Student: The target is an antibiotic biosynthesis monooxygenase from Flavobacteriales, possibly a single domain of it.

Target sequence: MITMQYTFAVPEGQKDAFEESWARVTEIYLHYSNSGGSRLWFEKSTGLYVALALWPSREAYDSREEHIPADNPELEKWGKAMTDTGYTLVEKRELIDRINLWK

Starting minibinder sequence: NNEEEDLSEEGVERRVKELRKKFVFLKRRAWFPEPNLSEESIIEELEEVLEEVKEFRERVKDSPFALFLRKEIKQASEIIKQIEELLEELKQ

The two are predicted to dock like this:
């Protein structure tokens, strides 16, 4: 199992729109792709968002786009909405899960 | 043979689908950036696909079977419009 970590910078005033669009886009990937789930955090000290996305394998991650129909109307809507927030990707890390003690 | 492509209805339909997939892939990369792909690189690849679609559409329009390919020509025109709109947004 692998974990993708994302760090996002979101313009002031766009946080609600970012959270909604991120959630809707993530639900589409969860529905179509073999994702293990995702969670979004806000880090007060930096003012940045951090997300973790779980994938059962590297192959599942690499093929995630192939399972979504090219003309998916929800992804068109929410992908554009997410981009329109003006968010930027500050960092993306690929992590190999070693020990999981989360409940 | 100045047109080596399959310009039958099946061949044109297949090629339009391939070009749409190339565009959709790049659009999703623009929406959800990857660390190894810059916005400039995405713009360059989109411009390459745009030119490819425009050139293909002209070859289809010049085909003796163009009247039977009106739907495919319209689909190519829609892809061109969508790429141009995305490029405009990315270059702002």
């Amino acid at each position: 199992m692998i974990t993708m970590q994302y760090t996002f910078a979101v313009p002031e005033g766009q946080k609600d729109a970012f959270e909604e669009s991120w959630a809707r886009v993530t639900e589409i990937y969860l529905h179509y792709s073999n994702s293990g789930g995702s969670r979004l955090w806000f880090e007060k000290s930096t003012g940045l968002y951090v997300a973790l996305a779980l994938w059962p394998s590297r192959e599942a991650y690499d093929s995630r786009e192939e399972h979504i129909p090219a003309d998916n109307p929800e992804l068109e809507k929410w992908g554009k909405a997410m981009t329109d927030t003006g968010y930027t990707l500050v960092e993306k890390r690929e992590l190999i899960d070693r020990i999981n003690l989360w409940k | 043979n100045n047109e080596e492509e399959d310009l039958s209805e099946e061949g044109v339909e297949r090629r339009v689908k391939e070009l749409r997939k190339k565009f959709v892939f790049l659009k999703r990369r623009a929406w959800f950036p990857e660390p190894n792909l810059s916005e400039e690189s995405i713009i360059e690849e989109l411009e390459e696909v745009l030119e490819e679609v425009k050139e293909f559409r002209e070859r289809v329009k010049d085909s003796p079977f163009a009247l039977f390919l009106r739907k495919e020509i319209k689909q190519a025109s829609e892809i061109i419009k969508q790429i141009e709109e995305l490029l405009e947004e990315l270059k702002q």

Tutor: All structures and binding outcomes here are computed predictions, not measurements.

Student: The first step edits the binder's arginine 20 to tyrosine, arginine 28 to histidine and glutamate 89 to leucine. Is that harmful or helpful to the complex?

Tutor: Harmful, in the prediction. Neither design has a reliable placement on the target, so contacts cannot explain the difference. The starting design remains the parent sequence.

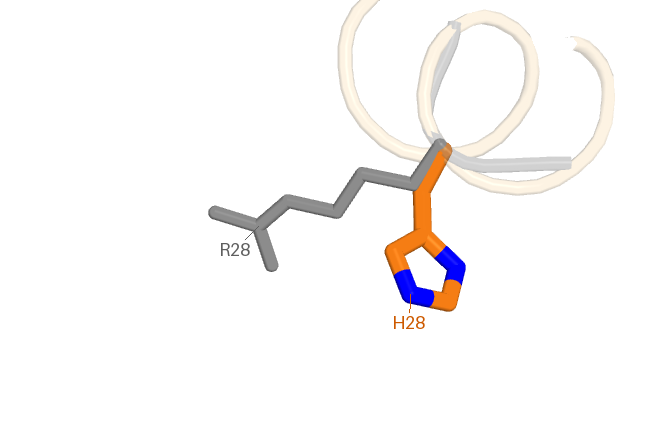
Arginine 28 to histidine, with the old binder overlaid on the new pose: old side chains are gray, new ones orange and target residues blue, though none is near enough to appear here. Only one of the repeated predictions is pictured each time, with dashes for its possible hydrogen bonds; the text goes by what most predictions agree on, which may be fewer bonds.

Student: My colleague thinks lysine 21 to methionine binds more poorly than the parent sequence. Is that so?

Tutor: No, it is predicted to bind more strongly, and we keep it. The binder now takes a definite position, with Met21, in its first helix, against target Ala70. An uncharged, greasy side chain plausibly suits that small nonpolar loop residue better than lysine.

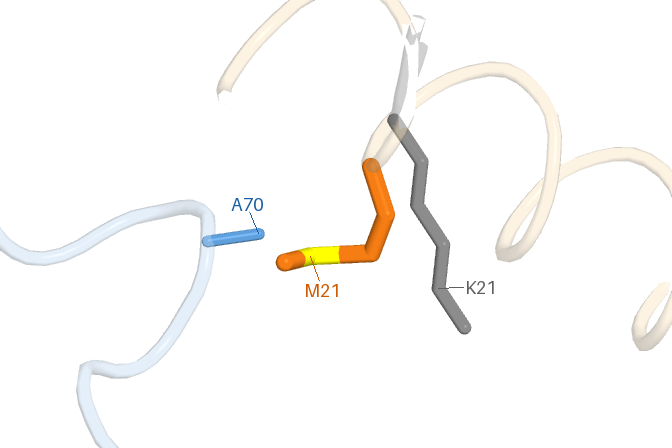
Lysine 21 to methionine, with target Ala70.

Student: With asparagine 1 to serine and glutamine 82 to lysine, is the binder stronger or weaker?

Tutor: Stronger, as modelled, and both edits stay. Neither the binder's first residue nor position 82, in its third helix, holds a consistent target contact before or after, and Met21 loses touch with target Ala70. The contacts leave this gain unexplained.

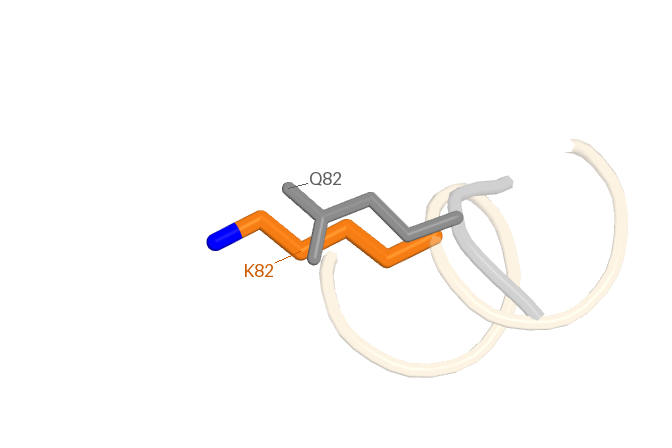
Glutamine 82 to lysine, with no target residue close enough to show.

Student: Would valine 12 to proline, phenylalanine 25 to leucine and serine 41 to glutamate be a gain or a loss?

Tutor: A predicted gain, giving a new parent sequence. Binder positions 12 and 41 make no lasting target contact in either form. Leu25, in the first helix, rests against target Glu65 as phenylalanine did, and Met21 returns to target Ala70. The smaller side chain may let the helix settle better, but no edit can be credited alone.

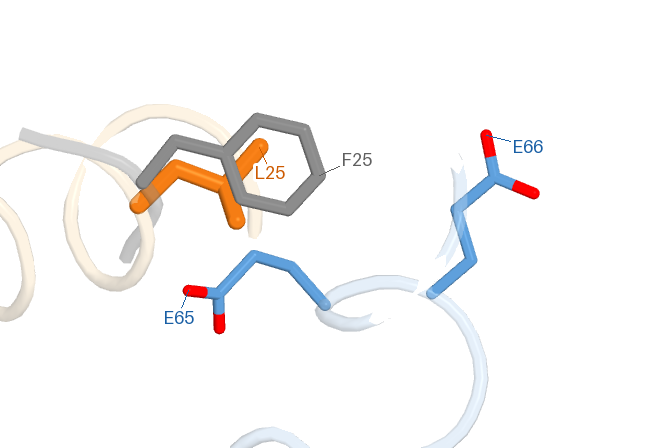
Phenylalanine 25 to leucine, with target Glu65 and Glu66.

Student: How does lysine 27 to phenylalanine affect the thermodynamic favourability of binding?

Tutor: It is predicted to drop sharply, so we discard the edit. Lys27, in the binder's first helix, forms a salt bridge with target Glu76. With phenylalanine, no dependable pose remains. A bulky nonpolar ring is probably a poor neighbour for that carboxylate, though this step cannot separate the ring's arrival from the charge's loss.

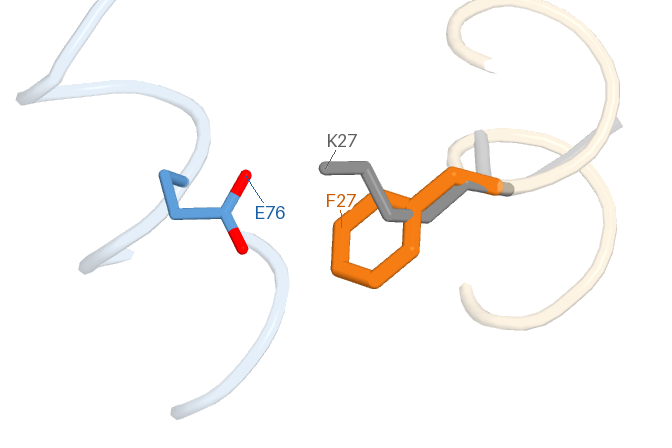
Lysine 27 to phenylalanine, overlaid on the parent sequence's pose, with target Glu76.

Student: Following arginine 28 to leucine, arginine 29 to phenylalanine and phenylalanine 32 to tyrosine, how does the binder compare?

Tutor: Its predicted binding is far worse, its placement becomes uncertain, and the parent sequence stands. Binder Arg28 hydrogen-bonds to the backbone of target Glu65, Ile68 and Pro69, pairs with Glu65's charge, and lies against Ile68 and Leu75. Leucine can supply none of those polar bonds. Binder Phe32, in the loop after the first helix, nestles among target Val25, Tyr29, Leu75, Gly79 and Met82. Replacing Arg29 removes a positive charge near target Arg64, but any relief is apparently outweighed.

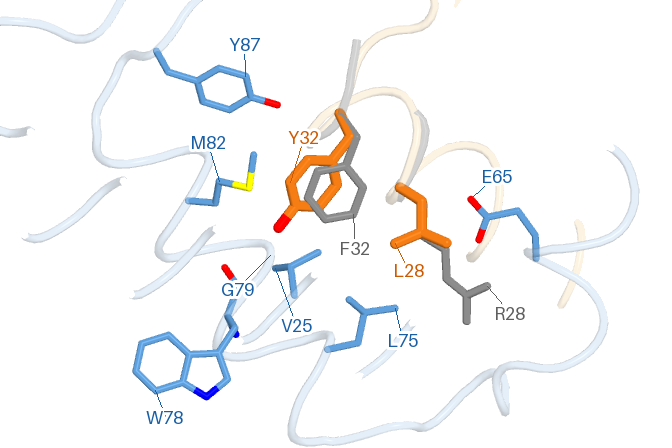
Arginine 28 to leucine and phenylalanine 32 to tyrosine, overlaid on the parent sequence's pose, with target residues including Val25, Glu65, Leu75 and Met82.

Student: Is phenylalanine 32 to tyrosine with glutamate 89 to aspartate harmful or helpful?

Tutor: Very harmful, by prediction, and neither is kept. The model again cannot place the binder with confidence. Tyrosine adds a hydroxyl to a ring in a mostly nonpolar pocket. Meanwhile binder Glu89, in the third helix, has a salt bridge to target Lys80 that the shorter aspartate may not reach. Either could be responsible.

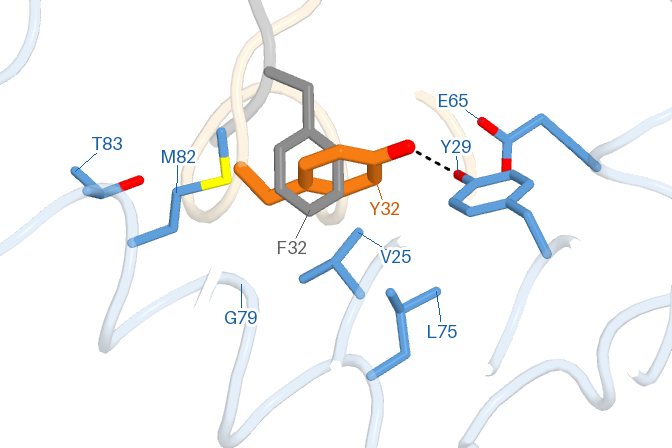
Phenylalanine 32 to tyrosine, with target residues including Val25, Tyr29, Leu75, Gly79 and Met82.

Student: My colleague suspects that lysine 27 to histidine with proline 35 to aspartate weakens binding. What is your opinion?

Tutor: The prediction agrees, by a wide margin, so we drop both. No trustworthy pose survives. Histidine is usually uncharged and a poor substitute in the salt bridge to target Glu76. Binder Pro35 sits on Leu89 and Lys92 of a target strand, and aspartate would trade its rigid, nonpolar ring for a charge.

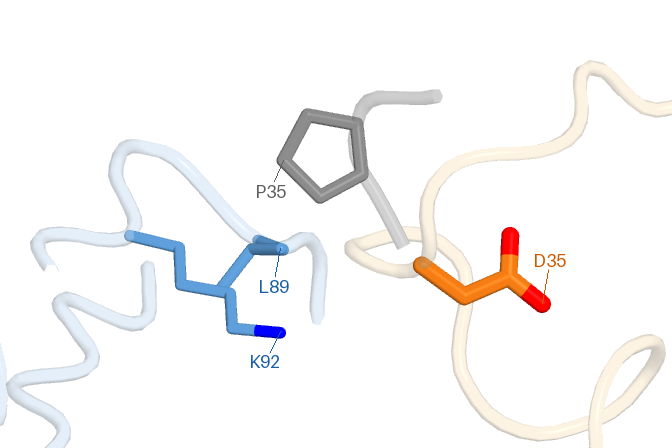
Proline 35 to aspartate, overlaid on the parent sequence's pose, with target Leu89 and Lys92.

Student: Do phenylalanine 32 to leucine and glutamate 34 to valine make a stronger or weaker binder?

Tutor: Much weaker, as computed, with no settled pose, so the parent sequence stays. Leucine is nonpolar but may fill the pocket less well than a flat ring. Glu34, in the same binder loop, forms salt bridges with target Arg64 and Lys92, which valine cannot do.

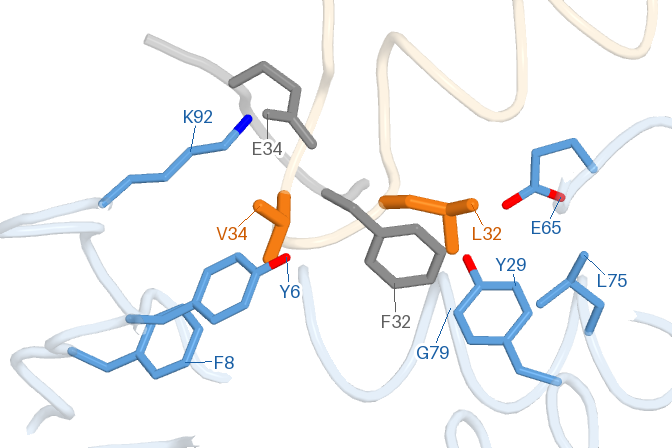
Phenylalanine 32 to leucine and glutamate 34 to valine, with target residues including Tyr29, Leu75, Gly79 and Lys92.

Student: Would arginine 20 to leucine with phenylalanine 32 to leucine be a gain or a loss?

Tutor: A large predicted loss, also discarded. Binder Arg20 lies against target Ala70 in the parent sequence, whereas this variant has no clear position. Since Glu34 is intact this time, suspicion grows on the edit at 32, although it is still not isolated.

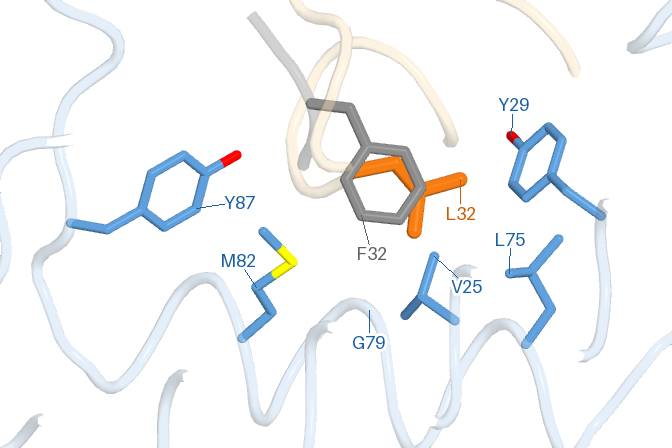
Phenylalanine 32 to leucine, with target Val25, Tyr29, Leu75, Gly79, Met82 and Tyr87.

Student: What happens to the favourability of binding with phenylalanine 32 to arginine and glutamate 34 to glutamine?

Tutor: It falls steeply in the model, and we keep neither. The binder's placement is again unresolved. Arginine would bring a charge into the greasy pocket, while glutamine keeps glutamate's shape but lacks the charge that pairs with target Arg64 and Lys92.

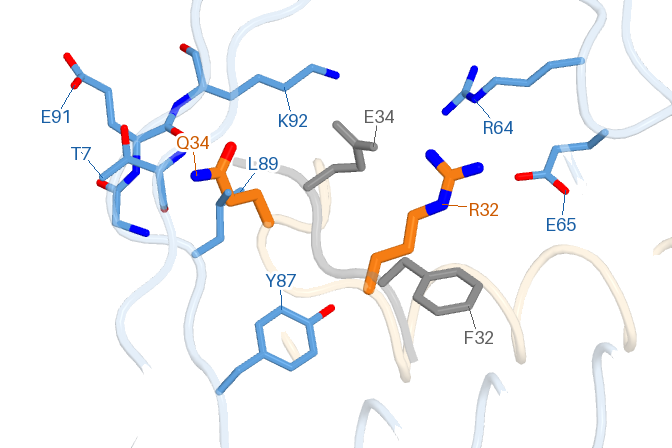
Phenylalanine 32 to arginine and glutamate 34 to glutamine, overlaid on the parent sequence's pose, with target residues including Arg64, Glu65, Tyr87 and Lys92.

Student: After methionine 21 to glutamine, lysine 27 to arginine and phenylalanine 32 to valine, how does binding compare?

Tutor: It is expected to be far worse, with no convincing pose, so the parent sequence holds. Glutamine puts a polar group where Met21 meets target Ala70, and arginine preserves the charge facing target Glu76. Valine probably leaves much of the pocket empty. Every replacement of Phe32 so far accompanies a collapse, which suggests that the pocket prefers a plain aromatic ring.

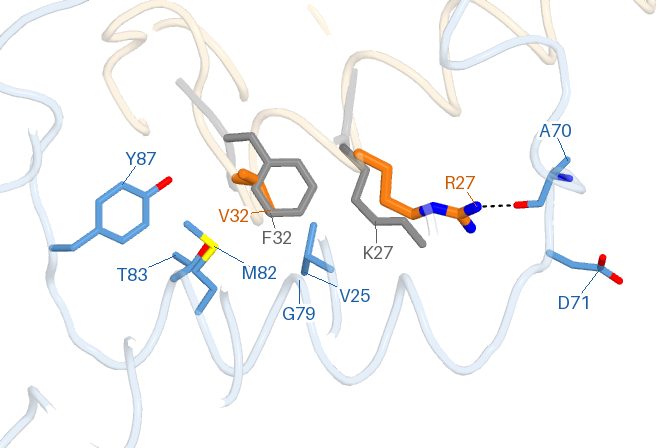
Phenylalanine 32 to valine and lysine 27 to arginine, with target residues including Val25, Asp71, Gly79 and Met82.

Student: Are valine 16 to phenylalanine, glutamate 39 to lysine and glutamate 52 to lysine harmful or helpful?

Tutor: Helpful, the prediction says, and all three carry forward. Position 16 is in the binder's first helix, and 39 and 52 are in its second. None engages the target consistently before or after, and binder Arg20 loses contact with target Ala70. Altered overall charge or internal packing might matter, but the contacts give no reason.

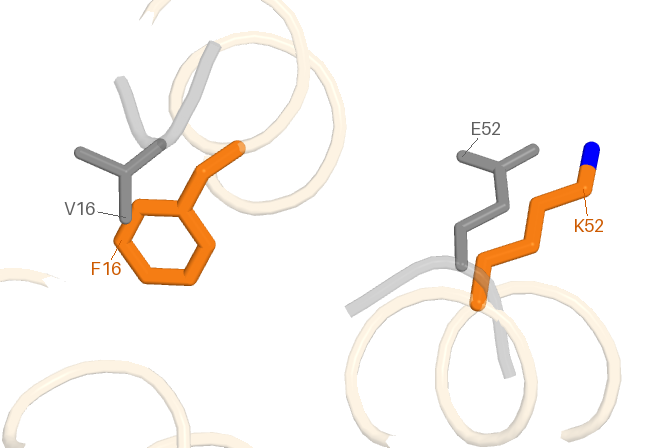
Valine 16 to phenylalanine and glutamate 52 to lysine, with no target residue near enough to show.

Student: Is my colleague right that proline 35 to methionine binds more poorly than the parent sequence?

Tutor: Yes, it is predicted to be weaker, so proline stays. Methionine still touches target Leu89 and Lys92 and adds Val90, while binder Trp31 gains a backbone hydrogen bond to target Thr83. More contacts need not mean a better design. Proline may help by stiffening the loop that carries Phe32 and Glu34, which neither methionine nor the earlier aspartate can do.

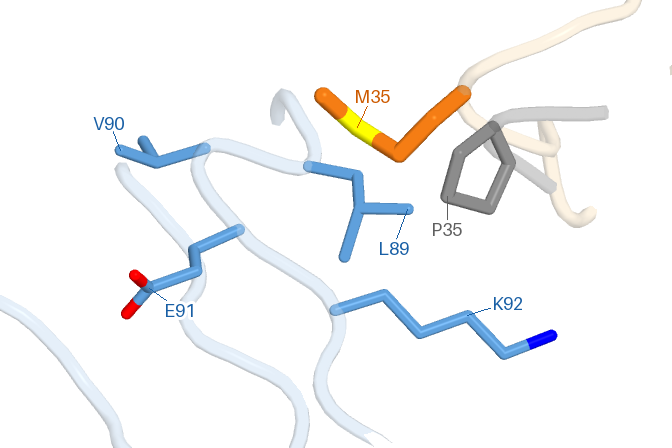
Proline 35 to methionine, with target Leu89, Val90, Glu91 and Lys92.

Student: With valine 24 to alanine and isoleucine 83 to alanine, is the binder stronger or weaker?

Tutor: Stronger, as predicted, and this becomes the parent sequence. Binder Ala24 touches target Ala70 just as valine did, while position 83, in the third helix, has no regular target contact either way. Binder Lys82 now forms a salt bridge with target Glu76. Smaller side chains may let the helices shift slightly, though we cannot say which edit matters.

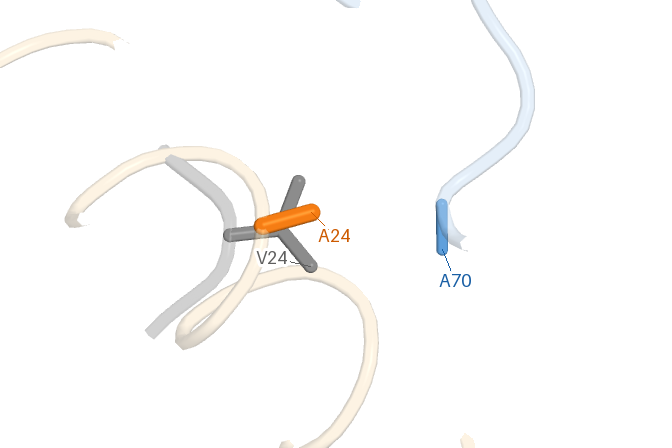
Valine 24 to alanine, with target Ala70.

Student: Would lysine 27 to glutamine, glutamate 55 to asparagine and glutamate 78 to lysine be a gain or a loss?

Tutor: Neither one: predicted binding is about level, and the parent sequence stays. Binder Gln27 only grazes target Glu76, and positions 55 and 78 make no persistent target contact before or after. So Lys27's salt bridge seems dispensable here. Perhaps Lys82 or the accompanying edits compensate, or a flexible polar side chain fits where a ring does not.

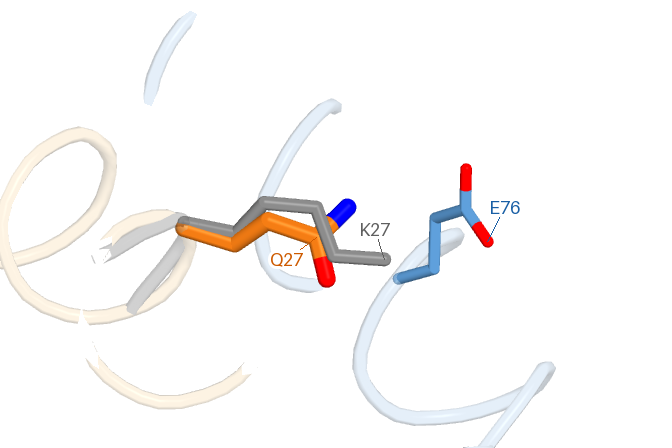
Lysine 27 to glutamine, with target Glu76.

Student: Which design is best overall?

Tutor: The one from step 15, which has a confidently modelled interface and far better predicted binding than the start.

Final sequence: SNEEEDLSEEGPERRFKELRMKFALLKRRAWFPEPNLSKEEIIEELEEVLEKVKEFRERVKDSPFALFLRKEIKQASEIIKKAEELLEELKQ

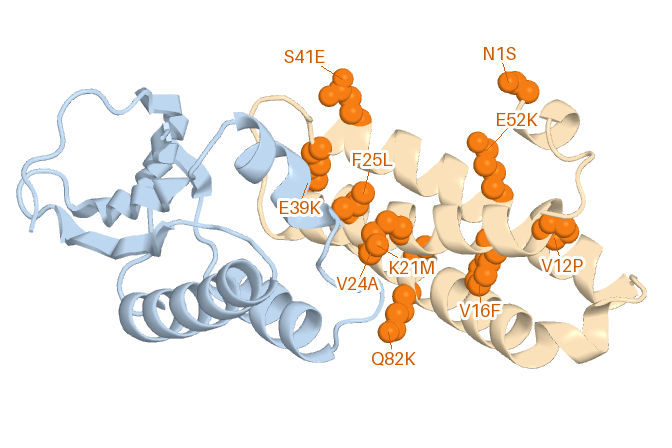
The final complex, with the target pale blue, the binder pale orange and side chains that differ from the start as orange spheres.

Student: What does this target want from a binder?

Tutor: The predictions favor an interface carried by the end of the first helix and the loop after it. Binder Phe32 fills the pocket of target Val25, Tyr29, Leu75, Gly79 and Met82. Beside it, Trp31, never edited, lies along target Leu75, Glu76, Gly79 and Lys80, with backbone hydrogen bonds to Thr83 and Tyr87.

Matching charges surround this core. Binder Arg28 grips the target backbone at Glu65, Ile68 and Pro69 and, like Arg29, pairs with Glu65, although Arg29 also sits near the like-charged Arg64. Binder Glu34 pairs with target Arg64 and Lys92, and binder Lys27 and Lys82 with target Glu76. At the edges, the predictions favor nonpolar Met21 and Ala24 against target Ala70, Leu25 against target Glu65, and a rigid Pro35 on the target strand.

They argue against a ring at binder position 27 and against replacing Pro35. They also discourage changing Phe32 or removing the charges of Arg28 and Glu34, though those three are only ever edited alongside others.